Substitutions in a minibinder against a Burkholderiaceae Ig-like domain-containing protein

The target was an Ig-like domain-containing protein from Burkholderiaceae, possibly a single domain of it: MTLCPACQAMEMHKFGAPGHPALRITDTQRIKPARGPALTVSTFVCQVCGTQWTYRDQKRDPEAGWQR

Its binding site spanned several strands and adjoining loops. The starting design was a 94-residue minibinder: DDNLDFLDNQSDEDQEEFLLSLLRFLIRTILASKKGSEGRRLERRYYREISRIIRRARRKGISARRIARTLVRSHRNGYSLEEIIEALRILLNQ

Folding the sequences together gives this model.
């Protein structure tokens, strides 16, 4: 694992946690299920270490927040 | 790398929610190095200023897809928040 310090400091699995300034968005999609609230899922790459991150932007999602 | 076509099939309310959620997220990420009350103040200021521009663009008939594309491409290219404002003002005046 070659995470840079900024990626090491990322707060995972917490809705609302910020990213860091070297992240660059690679994709964003909105998922609208038949039942329940809509969810925006965005993917990022870190310009320093190349780590890919996903952010799930819905507070009621059990998987909300940052994951890699 | 522009997967924003889904916006064309959403209601005006859903489009606005997406744009503002994306905006808030980008602001937090760009300003993540600014800590404490100063960081929170800057986030609120930029959110207020840019959301106003987005709403003006929407009232002028600029598609949510075009606005979202501008935000995504600006962030992908490492633009500052001031540069994002300028890109949106250019879009608004077309």
């Amino acid at each position: 694992m070659t995470l840079c310090p900024a990626c090491q400091a990322m707060e995972m699995h917490k809705f609302g946690a910020p990213g860091h300034p070297a992240l660059r968005i690679t994709d964003t999609q909105r998922i609208k299920p038949a039942r329940g609230p809509a969810l925006t899922v965005s993917t990022f790459v870190c310009q320093v270490c190349g780590t890919q991150w996903t952010y799930r932007d819905q507070k009621r999602d059990p998987e909300a927040g940052w994951q890699r | 790398d522009d997967n924003l076509d889904f916006l064309d099939n959403q209601s005006d309310e859903d489009q606005e929610e997406f744009l503002l959620s994306l905006l808030r997220f980008l602001i937090r990420t760009i300003l993540a190095s600014k800590k404490g009350s100063e960081g929170r103040r800057l986030e609120r200021r930029y959110y207020r200023e840019i959301s106003r521009i987005i709403r003006r663009a929407r009232r002028k008939g600029i598609s949510a897809r075009r606005i979202a594309r501008t935000l995504v491409r600006s962030h992908r290219n490492g633009y500052s928040l001031e540069e994002i404002i300028e890109a949106l003002r250019i879009l608004l005046n077309q």

The site offered the charged target residues R30, K32 and D57, an aromatic patch of F44, Y55 and W66, and accessible backbone around I25. All structures here, and all gains, losses and unchanged outcomes, were computed rather than measured. Each mutant carried binder substitutions made on the parent, the best design up to that point.

1. Q10F/T29N changed a loop glutamine that grazed target R30 and a helix 2 threonine resting on target G19. Predicted affinity increased, and the mutant became the parent. F10 lay against target R30 and K32, N29 hydrogen-bonded to the target G19 backbone, and binder R28 reached target P18. Either substitution could have supplied the gain.

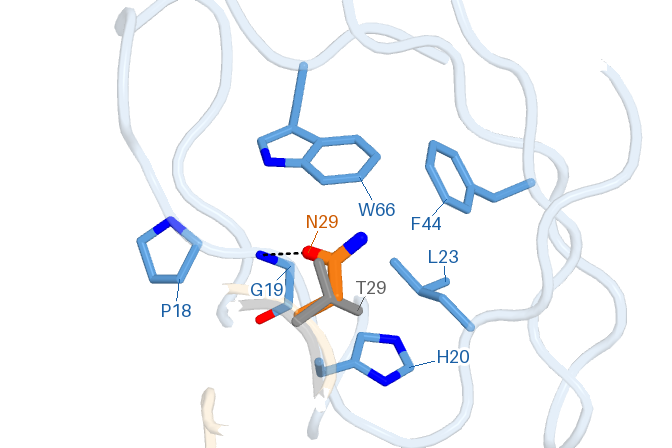
T29N near target G19, H20 and W66, with the old side chain gray, the new one orange and target residues blue. In every panel, a dashed line is a polar contact in that particular model; the text goes by what most predictions agree on, which may be fewer bonds.

2. N29T/H75Q replaced the asparagine bonded to target G19 and a helix 4 histidine that touched target R24, I25 and F44 and bonded to the I25 backbone. The pair was predicted to be tolerated, without benefit, so the parent stayed. T29 kept the G19 bond, while Q75 added one to the target L23 backbone but left F44. Both changes may have been neutral, or their effects may have cancelled.

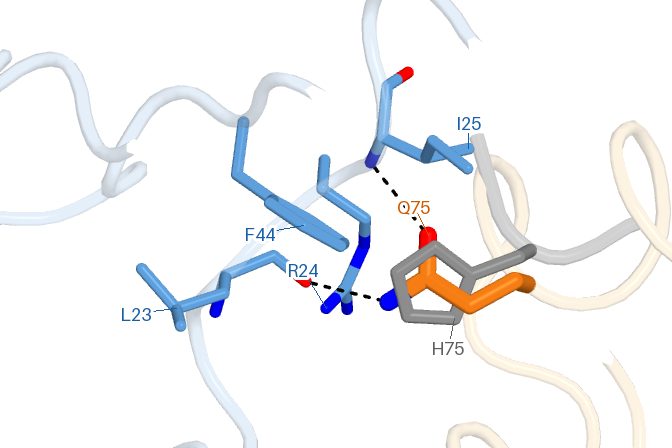
H75Q beside target L23, R24, I25 and F44.

3. F18E put an acid in place of a helix 2 ring lying against target T28, R30 and T40. Predicted binding was weaker. The mutant could not be placed reliably, leaving its contacts unknown, but lost aromatic packing was a plausible cause.

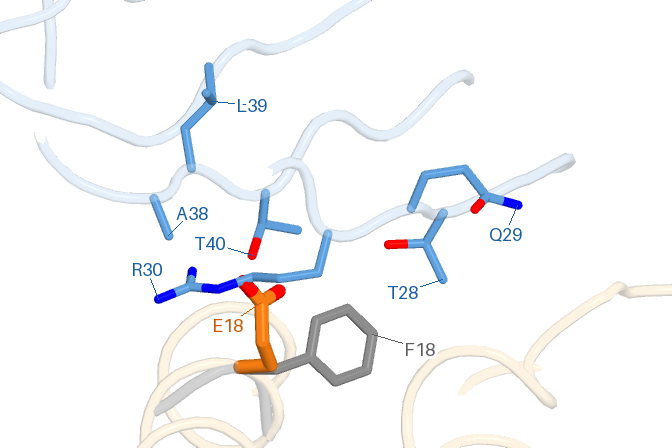
F18E laid onto the parent's pose, near target T28, R30 and T40.

4. F10Y added a hydroxyl to the ring contacting target R30 and K32. The mutant was inferior by the score. Y10 kept both partners, and binder N29 gained a bond to the target H20 backbone, so the contacts did not explain the decline.

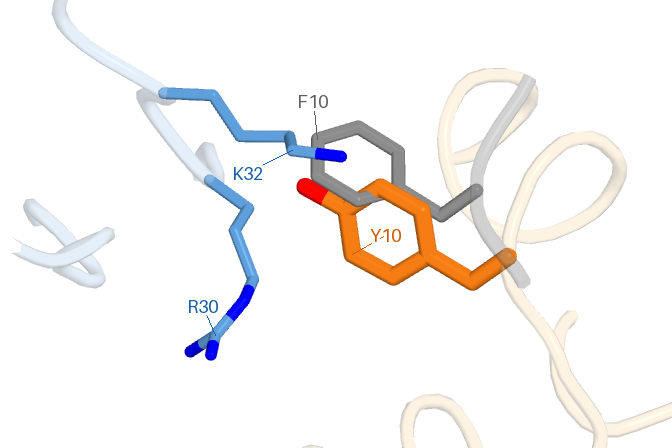
F10Y beside target R30 and K32.

5. F6L exchanged a helix 1 ring touching target Q29 and R30 for a smaller aliphatic group. Predicted affinity was essentially unchanged, and the parent was retained. L6 made no lasting contact, but binder N3 engaged target D27 and Q29, and binder F10 reached target I31, perhaps compensating.

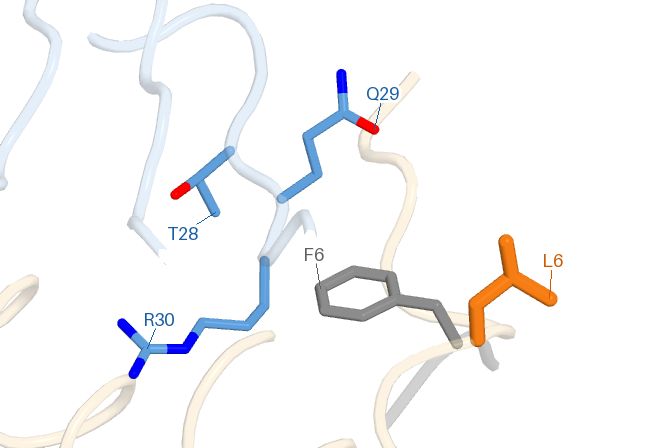
F6L near target T28, Q29 and R30.

6. F10Q/R28S removed the ring on target R30 and K32, along with a helix 2 arginine that bonded to the target G16 backbone and leaned on P18. The modelled interface deteriorated. Q10 only brushed target R30 and K32, and S28 scarcely reached P18. Either loss could have been responsible.

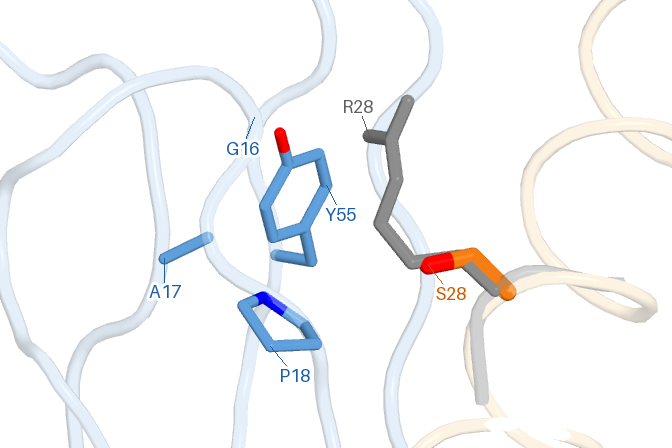
R28S near target G16, A17, P18 and Y55.

7. D14H/R76N altered an aspartate salt-bridged to target K32 and an arginine hydrogen-bonded to the target I25 backbone. Predicted affinity decreased sharply. No dependable bound arrangement emerged. Two separate polar anchors may have been disrupted, though neither substitution could be singled out.

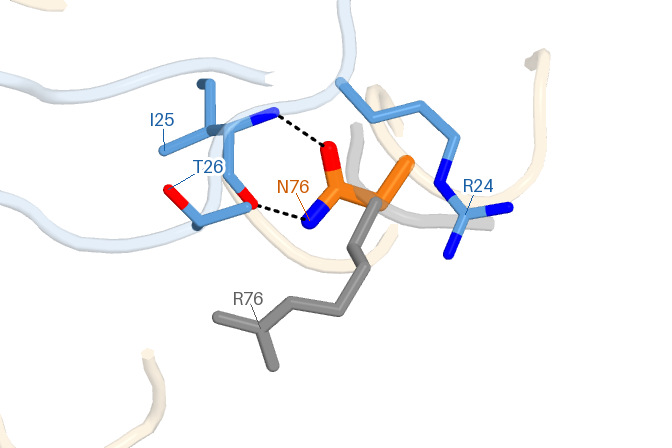
R76N beside target R24, I25 and T26.

8. H75N replaced the histidine that contacted target R24, I25 and F44 and bonded to the I25 backbone. Predicted binding was much stronger, and the substitution was carried forward. N75 hydrogen-bonded to the backbone of target L23 and I25, and its own backbone bonded to R24. A short amide can both donate and accept hydrogen bonds, which probably suited this strand. Glutamine had made similar bonds in mutant 2 without a gain, but it was longer and came with N29T.

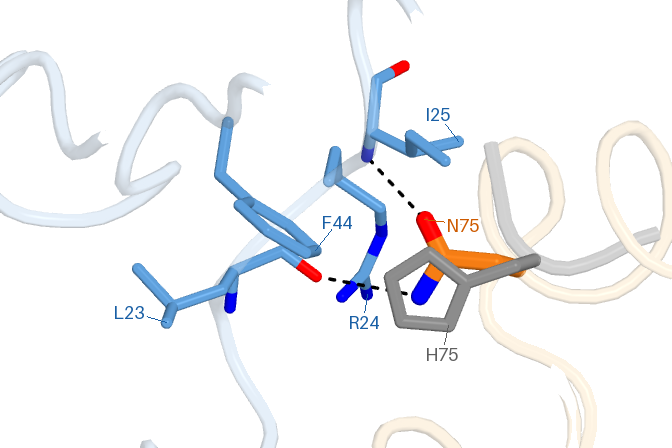
H75N beside target L23, R24, I25 and F44.

9. F10E/E17D changed the ring on target R30 and K32 and shortened a helix 2 glutamate that now hardly met R30. The combination was predicted to be damaging. E10 formed a salt bridge with target K32, and D17 with R30. Exposed charge pairs compete with water and may not have repaid the lost packing.

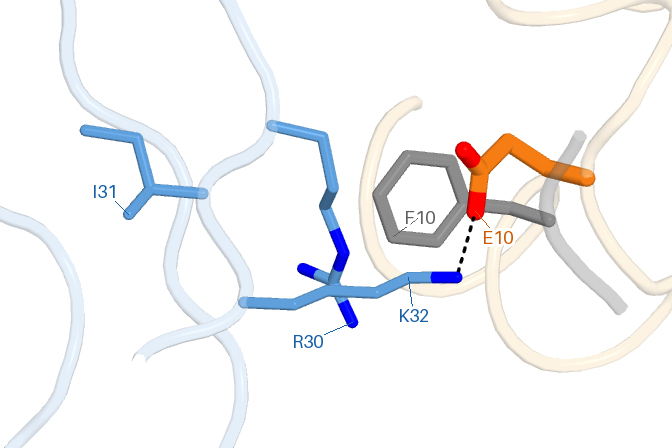
F10E near target R30, I31 and K32.

10. R76S shortened the helix 4 arginine bonded to the backbone of target I25 and T26. The modelled interface deteriorated greatly. S76 kept only the I25 bond, and contacts shifted along binder helix 2. Arginine's reach probably helped to seat the binder against this strand.

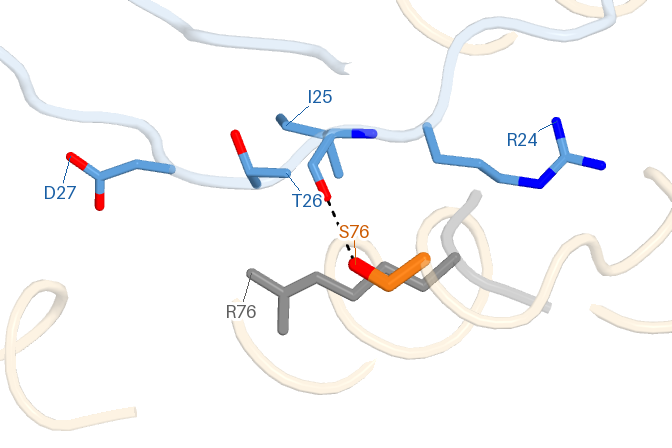
R76S beside target R24, I25, T26 and D27.

11. N29V put a branched hydrophobic group in place of the amide bonded to the target G19 backbone. Predicted binding was far weaker. V29 touched target F44 and W66 and lost G19, suggesting that the loop hydrogen bond, which threonine had retained in mutant 2, mattered more than added nonpolar contact.

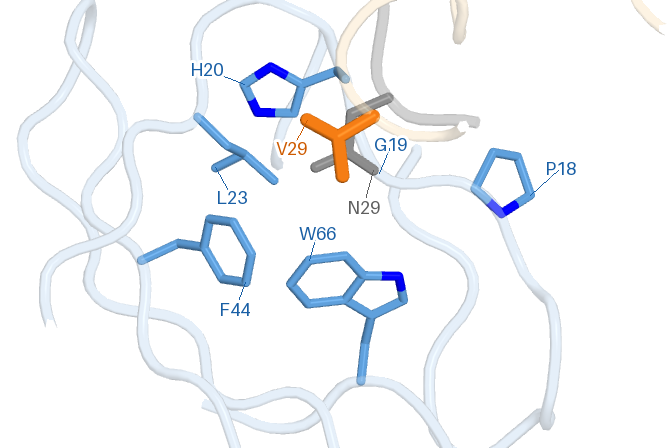
N29V near target G19, F44 and W66.

12. F18Y added a hydroxyl to the ring resting on target T28, Q29, R30 and T40. Predicted affinity decreased. Y18 traded packing against T28 for a hydrogen bond and kept the other contacts. That bond may not have offset the cost of taking the hydroxyl out of water.

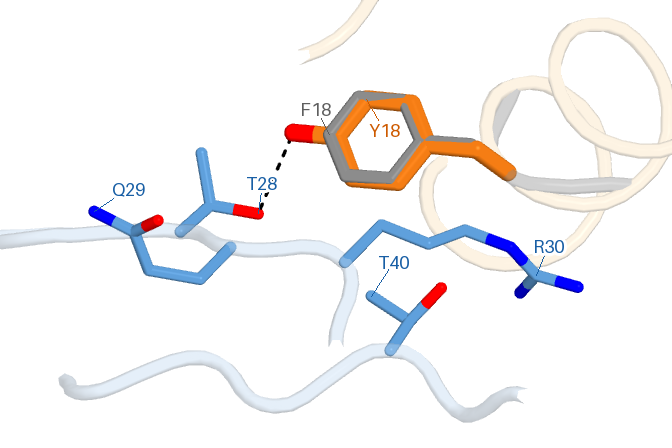
F18Y among target T28, Q29, R30 and T40.

13. F10M substituted a flexible chain for the ring against target R30 and K32. By the score, this mutant was far inferior. M10 touched only R30, and binder D14, F18 and S21 each lost a contact. Hydrophobicity alone seemed insufficient, with a flat ring better able to span two long basic side chains.

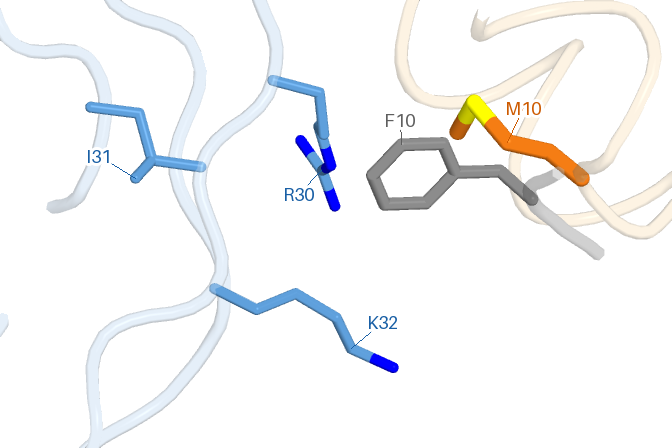
F10M near target R30, I31 and K32.

14. L22G removed a helix 2 side chain that touched target T28. This was predicted to be severely damaging. G22 had no persistent partner, and binder F18 lost target T28 and Q29. Glycine probably both left a gap and destabilized the helix.

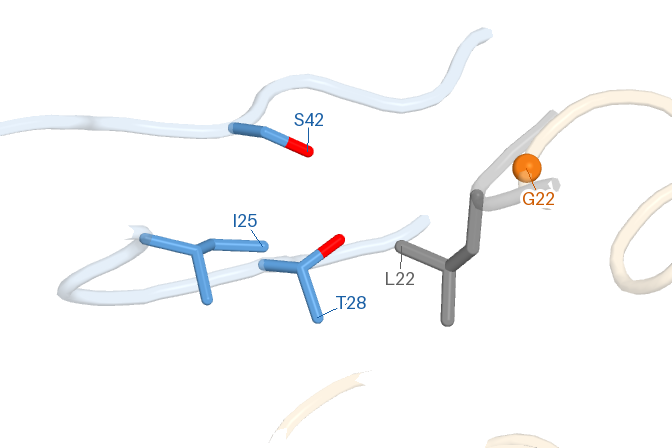
L22G near target I25, T28 and S42.

15. F6Y/G78E changed the ring on target T28, Q29 and R30 and a loop glycine at the fringe of target R24. The result was weaker predicted binding. Y6 bonded to the target R30 backbone and E78 formed a salt bridge with R24, but Y6 left T28 and binder R76 lost its bond to target T26. Those losses may have outweighed the additions.

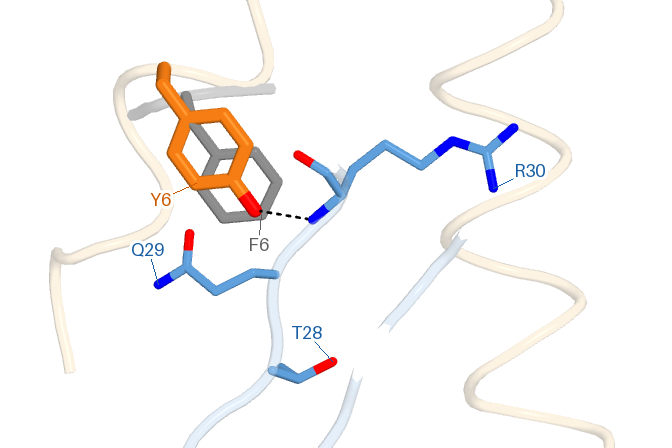
F6Y beside target T28, Q29 and R30.

16. F10S placed a small polar residue where the ring had covered target R30 and K32. A decrease in predicted affinity followed. S10 held no stable target contact, presumably because it was too short.

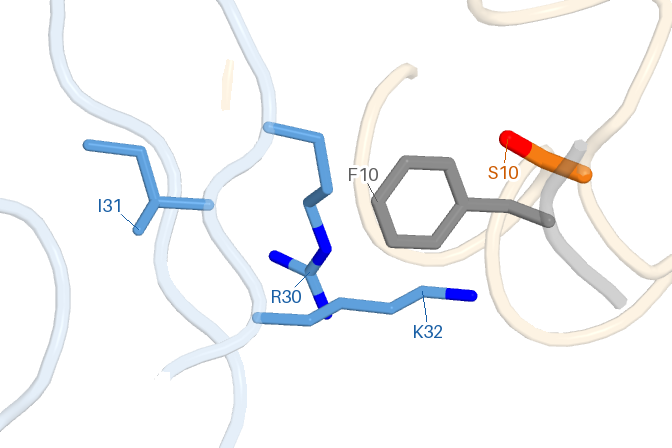
F10S near target R30, I31 and K32.

17. F25T replaced a helix 2 ring contacting target I25, S42 and F44 with a small branched residue. The modelled interface improved, making this mutant the parent. T25 sat against target F44, Y55 and W66, binder L26 reached F44, and binder E17 and R28 formed salt bridges with target R30 and D57, respectively. Reduced bulk may have let the helix settle more favorably, although some contacts lapsed, including the bond from binder N75 to target L23.

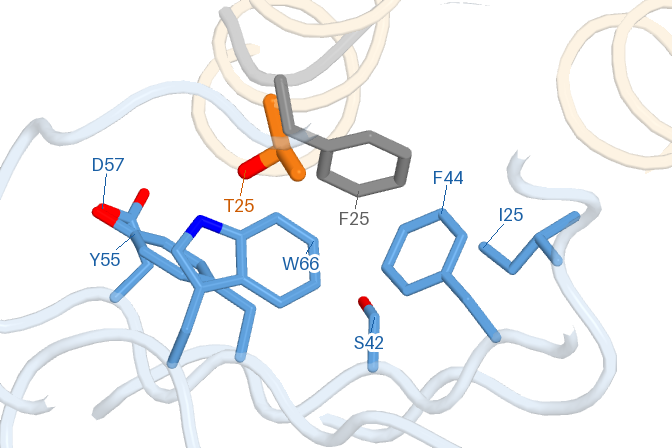
F25T among target I25, S42, F44, Y55, D57 and W66.

18. L26Y enlarged the helix 2 leucine touching target F44. Predicted binding stayed about level, and the parent was kept. Y26 contacted target I25 as well as F44, while binder T25 lost target Y55, possibly an even exchange.

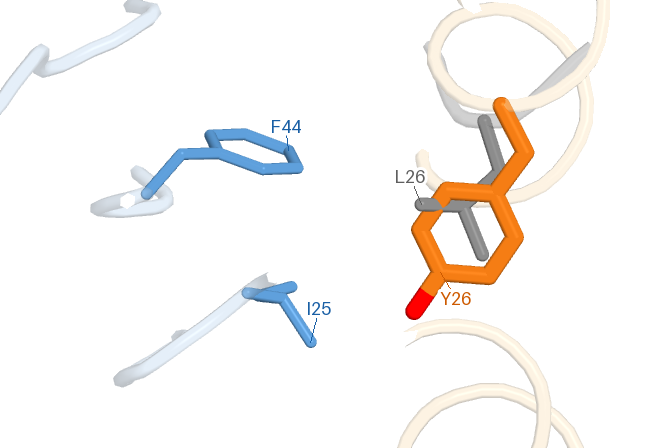
L26Y beside target I25 and F44.

The best design was mutant 17, carrying Q10F/F25T/T29N/H75N, with a confidently modelled interface and much stronger predicted binding than the start: DDNLDFLDNFSDEDQEEFLLSLLRTLIRNILASKKGSEGRRLERRYYREISRIIRRARRKGISARRIARTLVRSNRNGYSLEEIIEALRILLNQ

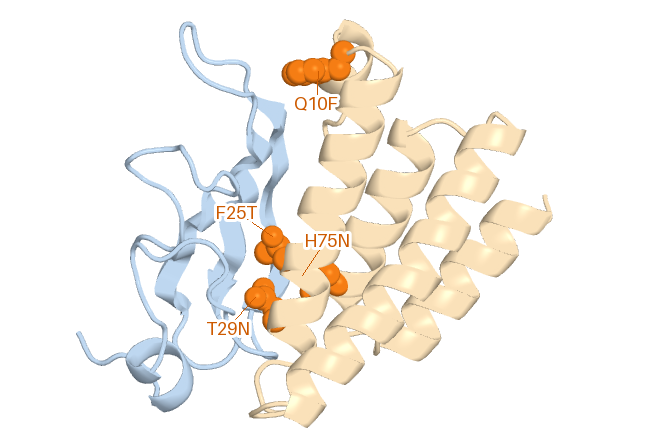
The final complex, with the target pale blue, the binder pale orange and side chains differing from the start as orange spheres.

Overall, the predictions favored hydrogen bonds to the target's accessible backbone. Binder position 75 did best with a short amide facing target R24 and I25, position 76 with a long arginine reaching T26, and position 29 with a polar side chain bonding to G19. Around target R30, they favored phenylalanine at binder positions 10 and 18, where even tyrosine was inferior. Nearby, binder D14 and E17 paired with target K32 and R30, though neither acid was changed alone.

Against the target's aromatic patch, threonine was preferred to phenylalanine at binder position 25, with binder S21, R24 and R28 engaging target D57. Binder positions 6 and 26 tolerated leucine and tyrosine, respectively. The predictions argued against glycine at binder position 22, valine at 29, a shortened residue at 76, and trading the rings at 10 and 18 for polar or charged groups, even when new hydrogen bonds or salt bridges appeared.